Researcher: The target is a RES domain-containing protein from Pseudomonadota, and the binder is a 76-residue minibinder.

Target sequence: MRAFIQRLVGAHPLLSLQWGPGQRFRRARRLSDDDALPARVEEIAWRSGVATQGRANPAGFPVIYLADRRETAFREVGADDHRTVVAEFIIREGNDIRIVPIGELGQIQRRGRGWLSGDTSTMISGTLNACSLEEAQSLLITDMFLFECLTNAQNDYGISSEVAVSIFDKMPIVSAIAFPSRRQHGGINLAVRTQGFWDKWGVVSIQCGLATHLACGYYRFSERRDVVGITCSGGLRWDTQMHDDNSTIALAPPWAPREQPYPD

Starting design: SLEFFKELYDDLSDVKDEDFADAPDDDLDLKIIKRTLKALGKLIPALEDGDKERADEVIDDLADKVASGDYDDDDD

In silico complex, binder last:
């Protein structure tokens, strides 16, 4: 199976998109009752050195999982009635990333538009319209197969992680794979390589609050504390005040570490 | 190309028979493989016949099944 996926991904062009600055992505961490507030950015981003297998990464291949919206991030971590930390990440000004969106072709074919923005659907349709007949049919079938392999894994991520790593290996310029959330209808997940992440991305905000599940992955988020600063080494400075309003403290400029041990 | 789909069918059939020989019937990866093989098994004859309308119907049916996320419940 894995060798077949590598060959399939290797033999076929993959659709890729360029994303620029301005869009925010979210990552949540549910806290246990006894957990202290995170003291360091690594407690919400990722810990260096060890990567366990996930849906879109094999063991030893580190990625960070981001969501399109807070609701998606909360649903993905099961934030129901827990204190939950949420961080917002942004592509920093002057940077672009390249992504592969898995499942967009099948969705556009069925619905006339994908899960991504409407401009993406127009560009994807234009790409398919420029293909030969056999290329268009091959792209449609391959996208649906890879989408099923990536998104439908439940207990064993051996096959789903192989889809992701095969894409990253074929296209070294691709830093992220976008795929629909299984837990939040209409939600988008992004698996981003940690290699070179801080060259492109920054932290815009970090909040902790009580995430009360209301309905269908919508949450009240109350008793909030904000990070008011991050030290050069990634130490979090939490505000002493709590609030219930729907605001965040934006870090300006977006925080990234100064040059780190991974120079890639 | 038609030859590509024949090669894909043969390779994926080998994966099913070699890697999933002992897999339980409810294995999700096996169900994905079987769905794709069933679609290719309809697509290849449609392409050999030059029947673009039937080829489109096969791909449309596959897309509907993929979007449902359900396996084998309404296998037609």
């Amino acid at each position: 199976m894995r060798a077949f996926i590598q060959r399939l991904v290797g033999a076929h062009p993959l659709l890729s998109l360029q994303w620029g600055p301005g869009q925010r992505f979210r990552r949540a961490r549910r806290l246990s009752d006894d957990d202290a507030l995170p003291a360091r950015v690594e407690e919400i981003a990722w810990r260096s050195g060890v990567a366990t297998q996930g849906r879109a990464n094999p063991a030893g291949f580190p990625v960070i999982y981001l969501a399109d919206r807070r609701e998606t991030a909360f649903r993905e971590v099961g934030a129901d009635d827990h204190r939950t930390v949420v961080a917002e990440f942004i592509i920093r000004e002057g940077n672009d990333i390249r992504i592969v969106p898995i499942g967009e072709l099948g969705q556009i074919q069925r619905r006339g538009r994908g899960w991504l923005s409407g401009d993406t659907s127009t560009m994807i349709s234009g790409t398919l319209n420029a293909c030969s007949l056999e290329e268009a049919q091959s792209l449609l079938i391959t996208d649906m197969f890879l989408f099923e392999c990536l998104t439908n894994a439940q207990n064993d991520y051996g096959i789903s992680s192989e889809v992701a790593v095969s894409i990253f290996d074929k296209m070294p310029i691709v830093s992220a794979i976008a795929f629909p959330s299984r837990r939040q209808h209409g939600g988008i997940n992004l698996a981003v390589r940690t290699q070179g992440f801080w060259d492109k991305w920054g932290v815009v905000s970090i909040q902790c609050g009580l995430a009360t599940h209301l309905a269908c992955g919508y949450y009240r988020f109350s008793e909030r504390r904000d990070v008011v600063g991050i030290t050069c080494s990634g130490g979090l400075r939490w505000d002493t005040q709590m609030h219930d309003d729907n605001s965040t403290i934006a870090l300006a400029p977006p925080w990234a570490p100064r040059e780190q041990p991974y120079p890639d | 190309s038609l030859e590509f789909f024949k090669e894909l069918y043969d390779d994926l059939s080998d994966v099913k028979d070699e890697d999933f020989a002992d897999a339980p019937d409810d294995d999700l990866d096996l169900k994905i493989i079987k769905r794709t093989l069933k679609a290719l098994g309809k697509l290849i004859p449609a392409l050999e016949d030059g029947d673009k309308e039937r080829a489109d119907e096969v791909i449309d049916d596959l897309a509907d099944k993929v979007a449902s996320g359900d396996y084998d419940d309404d296998d037609d």

Where does the binder sit?

Modeller: Its three helices lie against a mostly helical surface that also includes the target's N-terminus. All structures and binding changes here are computed predictions, not laboratory measurements. Each round is compared with the reference, the best design so far, and only substitutions that improve on it are carried forward.

Researcher: What does Ser1Asp/Phe5Trp do?

Modeller: It ranks lower than the starting design. In the binder's first helix, Trp5 meets target Gln137, Ser138 and Ile141 as phenylalanine does, while position 1 still only grazes target Glu134. The larger ring may fit poorly, or the new acid may repel that glutamate, but the two effects cannot be separated.

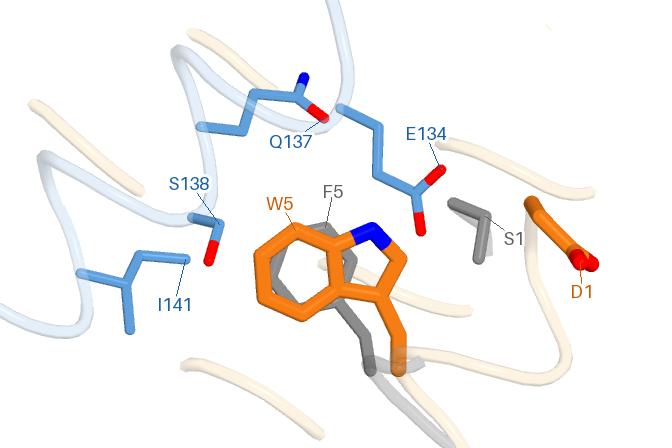
Ser1Asp/Phe5Trp, with old side chains in gray, new ones in orange, and target Glu134, Gln137, Ser138 and Ile141 in blue. Only one of the repeated predictions is pictured each time, with dashes for its possible hydrogen bonds; the text counts only contacts that most of the models share.

Researcher: And Leu8Val/Val15Ile, further along that helix?

Modeller: Predicted binding is essentially unchanged. Both positions still rest against target Phe4, and position 15 against target Met1. Binder Phe4 also picks up target Leu8, without evident benefit.

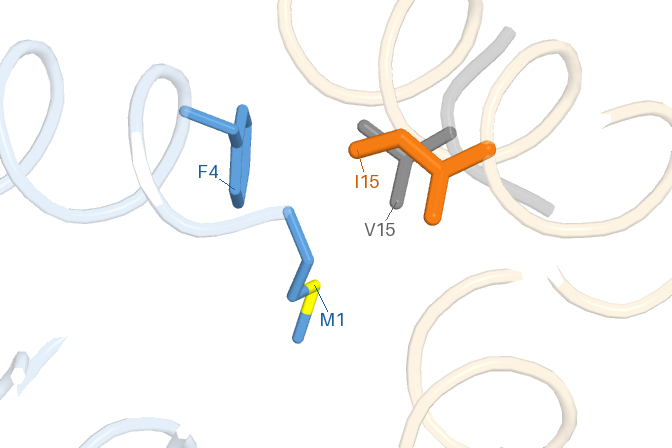
Val15Ile beside target Met1 and Phe4.

Researcher: What about Val15Phe?

Modeller: It is predicted to impair binding. The ring keeps target Met1 and Phe4 and reaches target Ile159, but binder Ile33 loses contact with target Met1. A bulky, rigid side chain here may disturb its neighbours' packing.

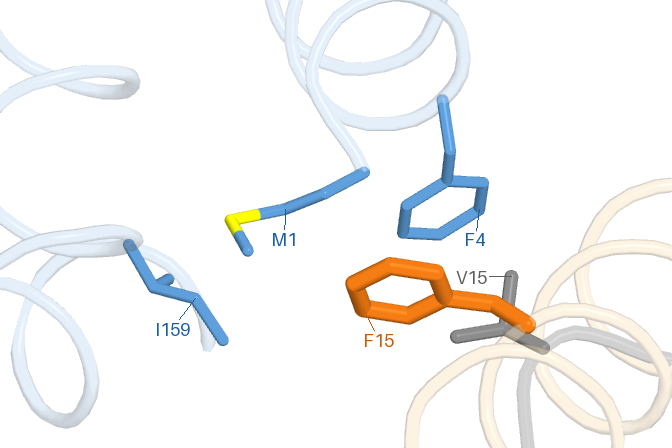
Val15Phe with target Met1, Phe4 and Ile159.

Researcher: How does Leu62Trp fare in the third helix?

Modeller: It scores far below the reference. Leucine lies against target Met144, whereas the tryptophan variant cannot be placed reliably on the target. The indole is probably too large for the space.

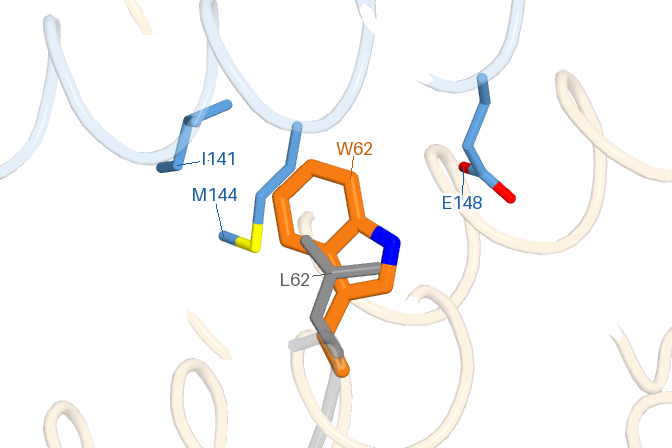
Leu62Trp with target Ile141, Met144 and Glu148.

Researcher: What happens with Asp11Glu?

Modeller: It ranks about level with the reference. Either acid, projecting from the first helix, touches target Phe4 and forms a salt bridge with target Arg7, so the extra length appears to add nothing.

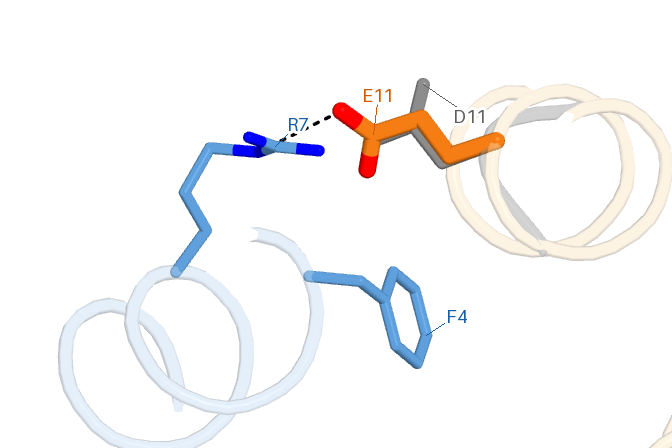
Asp11Glu next to target Phe4 and Arg7.

Researcher: And Leu40Asp, in the second helix?

Modeller: Predicted binding is sharply reduced. Leucine only brushes target Ile141, yet with aspartate no dependable complex emerges. That slight contact hardly explains the loss, though leucine may support the binder's own core, where burying a charge would be costly.

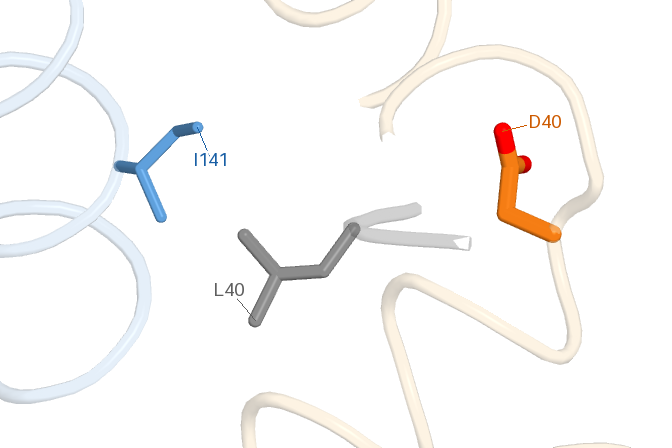
Leu40Asp, overlaid on the earlier design's pose, near target Ile141.

Researcher: What comes of Phe20Tyr/Leu62Ala?

Modeller: This is expected to be a weaker binder. Position 20 still meets target Met1, and position 62 target Met144, but binder Phe5 loses target Ile141 and binder Tyr71 no longer packs against target Asn152. Alanine may underfill its space, although this round does not isolate it.

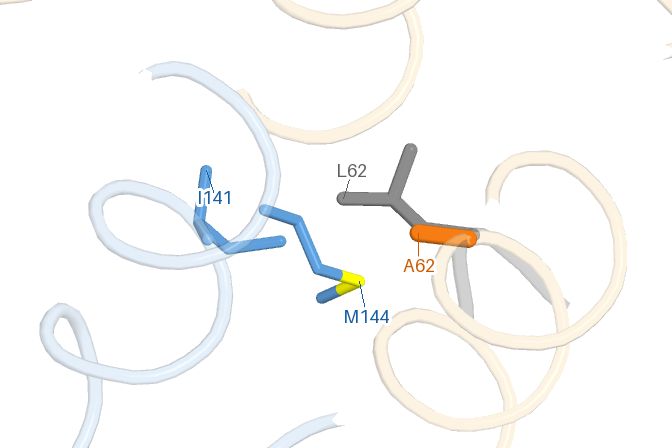
Leu62Ala beside target Ile141 and Met144.

Researcher: How about Asp29Tyr/Tyr71Asn?

Modeller: It ranks far lower, so the starting design remains the reference. In the second helix, Tyr29 adds target Cys149 to the existing contact with target Ile159. However, the binder's loop residue Tyr71 packs against and hydrogen-bonds to target Glu148 and Asn152, and asparagine keeps no lasting contact. Losing that anchor plausibly outweighs any gain.

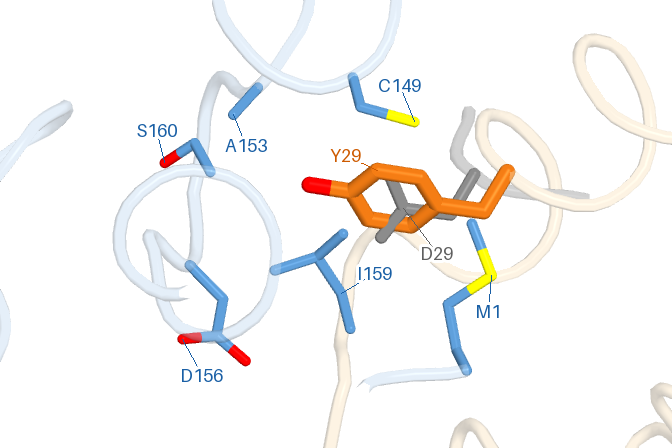
Asp29Tyr among target Met1, Cys149, Ala153, Asp156, Ile159 and Ser160.

Researcher: And Val15Met/Asp29Tyr?

Modeller: This pair is predicted to improve binding and becomes the reference. Tyr29 spans target Met1, Cys149 and Ile159, where aspartate reaches only the isoleucine. Flexible Met15 retains target Met1 and Phe4. An aromatic ring probably suits this nonpolar patch better than a carboxylate, though either substitution could contribute. The result also points to Tyr71Asn as the likelier problem in the previous round.

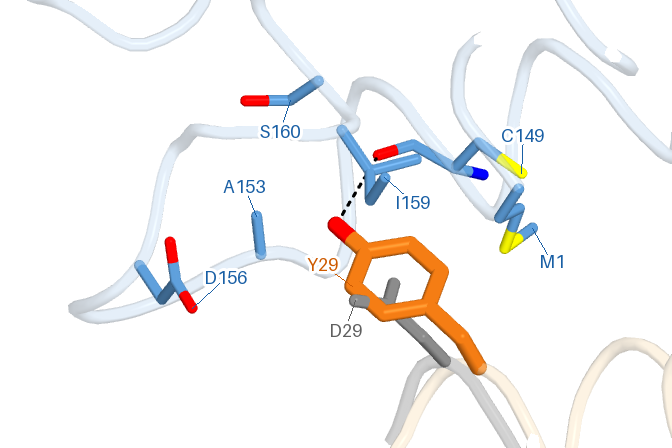
Asp29Tyr with nearby target residues including Met1, Cys149 and Ile159.

Researcher: What does Leu8Ser/Ile32Arg/Thr36Leu/Asp64Met do?

Modeller: It scores far below the reference, with no trustworthy bound arrangement. Beforehand, binder Leu8 touches target Phe4, binder Ile32 and Thr36 cover target Phe145, and binder Asp64 pairs with target Arg110. Putting a charge into hydrophobic packing and removing a salt bridge could both hurt, but no single substitution can be blamed.

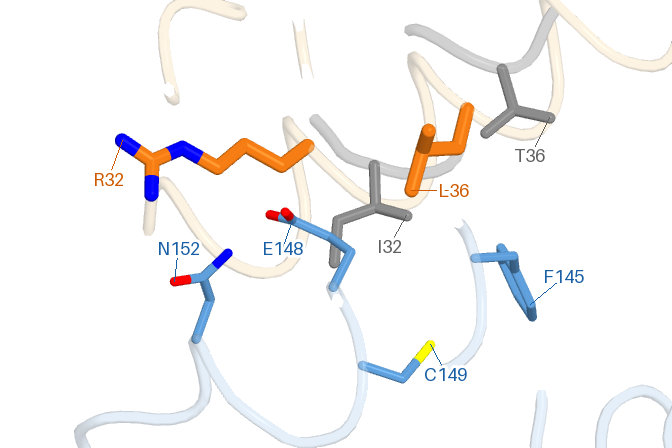
Ile32Arg/Thr36Leu with target Phe145, Glu148, Cys149 and Asn152.

Researcher: What about Ser1Arg/Asp11Phe?

Modeller: Predicted binding is reduced. Arg1 turns a glancing contact with target Glu134 into packing and a backbone hydrogen bond, while Phe11 keeps target Phe4. These contacts do not explain the decline.

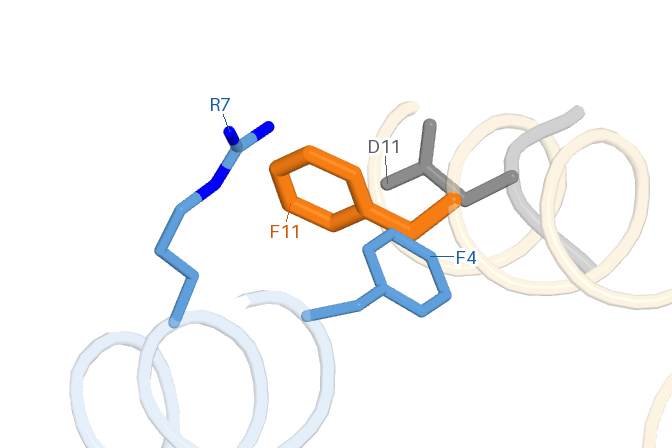
Asp11Phe beside target Phe4 and Arg7.

Researcher: How does Phe5Leu/Leu8Met compare?

Modeller: It ranks higher, and both substitutions are carried forward. Leu5 keeps target Ser138 but gives up target Gln137 and Ile141, while Met8 extends from target Phe4 to target Leu8. Binder Leu43 and Leu47 also gain target Gln137 and Leu133, respectively. Together, a smaller side chain and a more flexible one may let the helices settle more snugly.

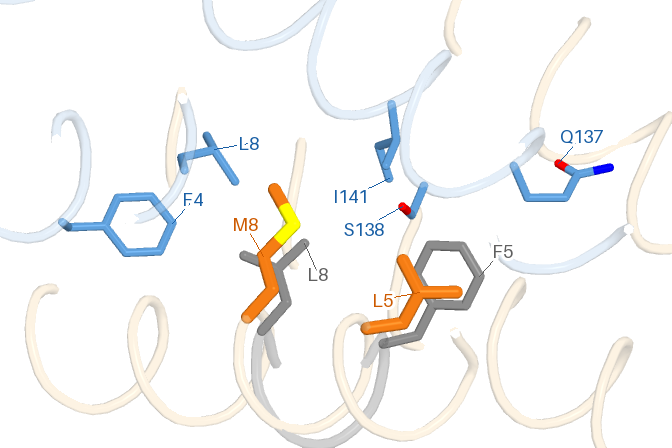
Phe5Leu/Leu8Met with target Phe4, Leu8, Gln137, Ser138 and Ile141.

Researcher: And Ala67Glu, in the third helix?

Modeller: Predicted binding hardly moves, so alanine stays. Glutamate replaces simple packing against target Arg110 with salt bridges to target Arg110 and Arg111. Such pairs may only just repay the cost of taking water away from the charges.

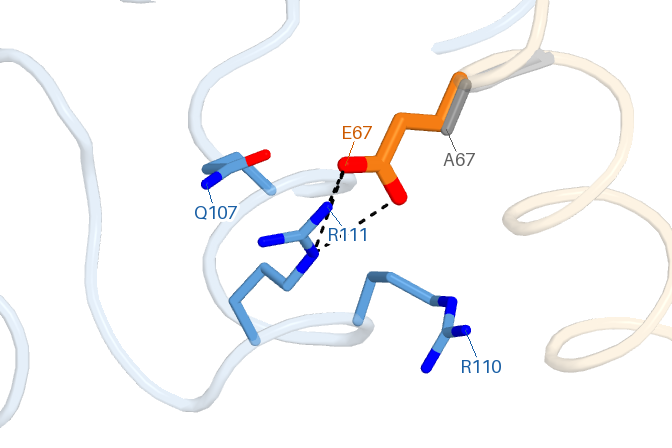
Ala67Glu near target Gln107, Arg110 and Arg111.

Researcher: What is the effect of Leu12Arg?

Modeller: It is predicted to impair binding. From the first helix, leucine contacts both target Phe4 and Phe145. Arginine keeps the former but trades the latter for target Met1, and binder Phe4 loses target Leu8 and His12. The two aromatic rings seem to prefer a compact hydrophobic partner.

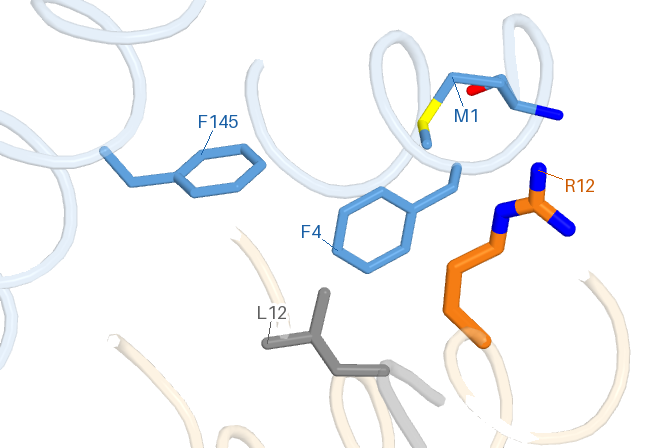
Leu12Arg with target Met1, Phe4 and Phe145.

Researcher: How does Leu40Phe do?

Modeller: It scores below the reference. Both side chains contact target Ile141, but with the ring present, binder Phe4 loses target Leu8 and binder Lys52 loses target Leu133. The extra bulk may shift the helices, suggesting that shape matters here as well as hydrophobicity.

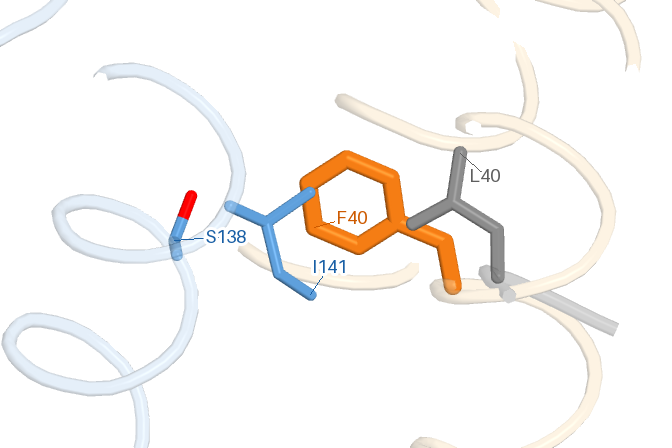
Leu40Phe beside target Ser138 and Ile141.

Researcher: What about Phe20Tyr?

Modeller: Predicted binding is improved, making this the new reference. At the end of the first helix, phenylalanine only skims target Met1, whereas tyrosine sits against it. Binder Tyr29 also gains a hydrogen bond to the backbone of target Cys149, so the region may be better seated. This casts suspicion on Leu62Ala in the earlier pairing, although the surrounding sequence differs.

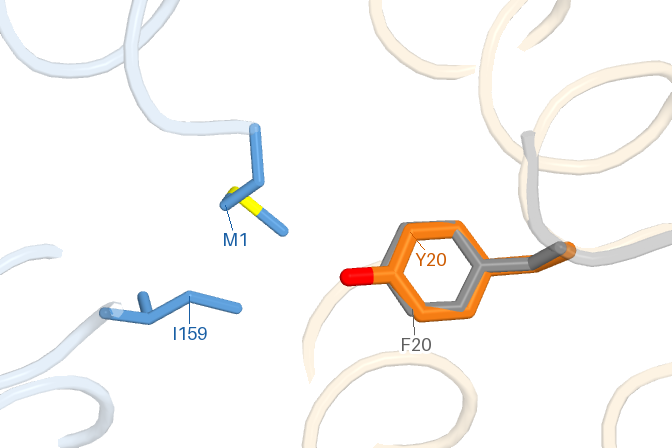
Phe20Tyr with target Met1 and Ile159.

Researcher: And Leu28Ile/Ala55Ser/Asp56Asn/Leu62His?

Modeller: It scores above the reference, and all four are kept. In the third helix, Ser55 and Asn56 both hydrogen-bond to target Gln137, which their predecessors scarcely reach. Ile28 retains target Asn152, and His62 retains target Met144. Giving the glutamine's amide polar partners is a plausible source of the gain, but the credit belongs to the set.

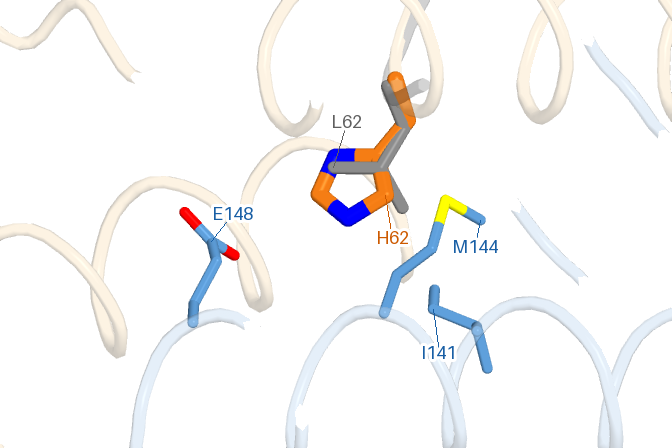
Leu62His with target Ile141, Met144 and Glu148.

Researcher: What does Asp11Ala/Asp19Glu/Asp27Asn/His62Gln do?

Modeller: It ranks about the same and is not adopted. Ala11 keeps target Phe4 but loses the salt bridge to target Arg7. Position 19 goes from grazing target Met1 to packing against it and hydrogen-bonding to its backbone. Gln62 touches target Ile141 as well as Met144, and loop position 27 has no stable contact either way. Gains and losses may cancel, or each may be small.

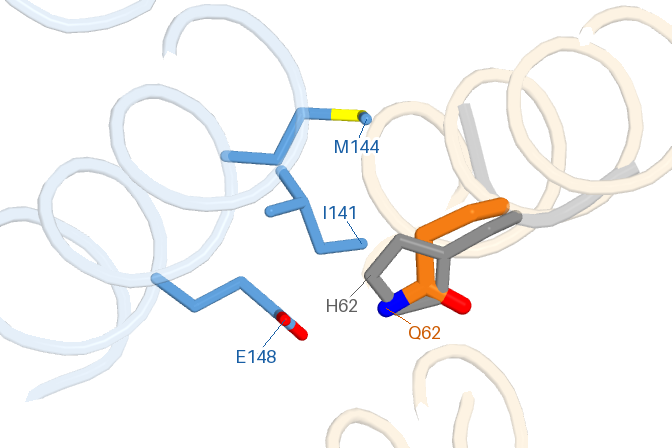
His62Gln with target Ile141, Met144 and Glu148.

Researcher: Which design is best overall?

Modeller: The one carrying Phe5Leu/Leu8Met/Val15Met/Phe20Tyr/Leu28Ile/Asp29Tyr/Ala55Ser/Asp56Asn/Leu62His. It is expected to be a much stronger binder than the starting design, and its interface is modelled with confidence.

Final design: SLEFLKEMYDDLSDMKDEDYADAPDDDIYLKIIKRTLKALGKLIPALEDGDKERSNEVIDDHADKVASGDYDDDDD

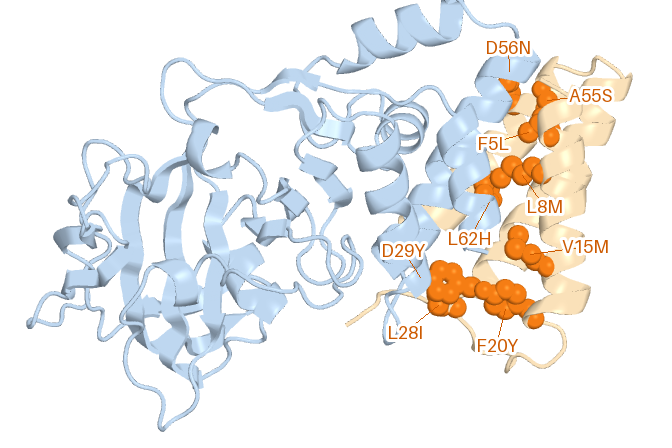
The whole final complex, with the target in pale blue, the binder in pale orange, and side chains that differ from the start as orange spheres.

Researcher: So what does this target want from a binder?

Modeller: The predictions favor well-fitted hydrophobic packing over target Met1, Phe4, Leu8 and Phe145. Binder Met8, Leu12, Met15 and Ile32 supply much of it, with Leu5 nearby. They also favor tyrosines at binder positions 20 and 29, both against target Met1, with the latter reaching target Cys149 and Ile159.

Around that patch, the preferred design offers polar partners: binder Ser55 and Asn56 for target Gln137, binder Arg35 and Tyr71 for target Glu148, and binder Asp60 and Asp64 for target Gln109 and Arg110. None of these is tested alone, and extra salt bridges from binder position 67 bring no predicted gain. Binder position 40 does best with leucine, while position 62 accepts a medium-sized leucine, histidine or glutamine against target Met144.

The predictions argue against bulky aromatics at binder positions 15, 40 and 62, arginine at 12, aspartate at 40 and, less directly, shrinking position 62 to alanine or giving up Tyr71.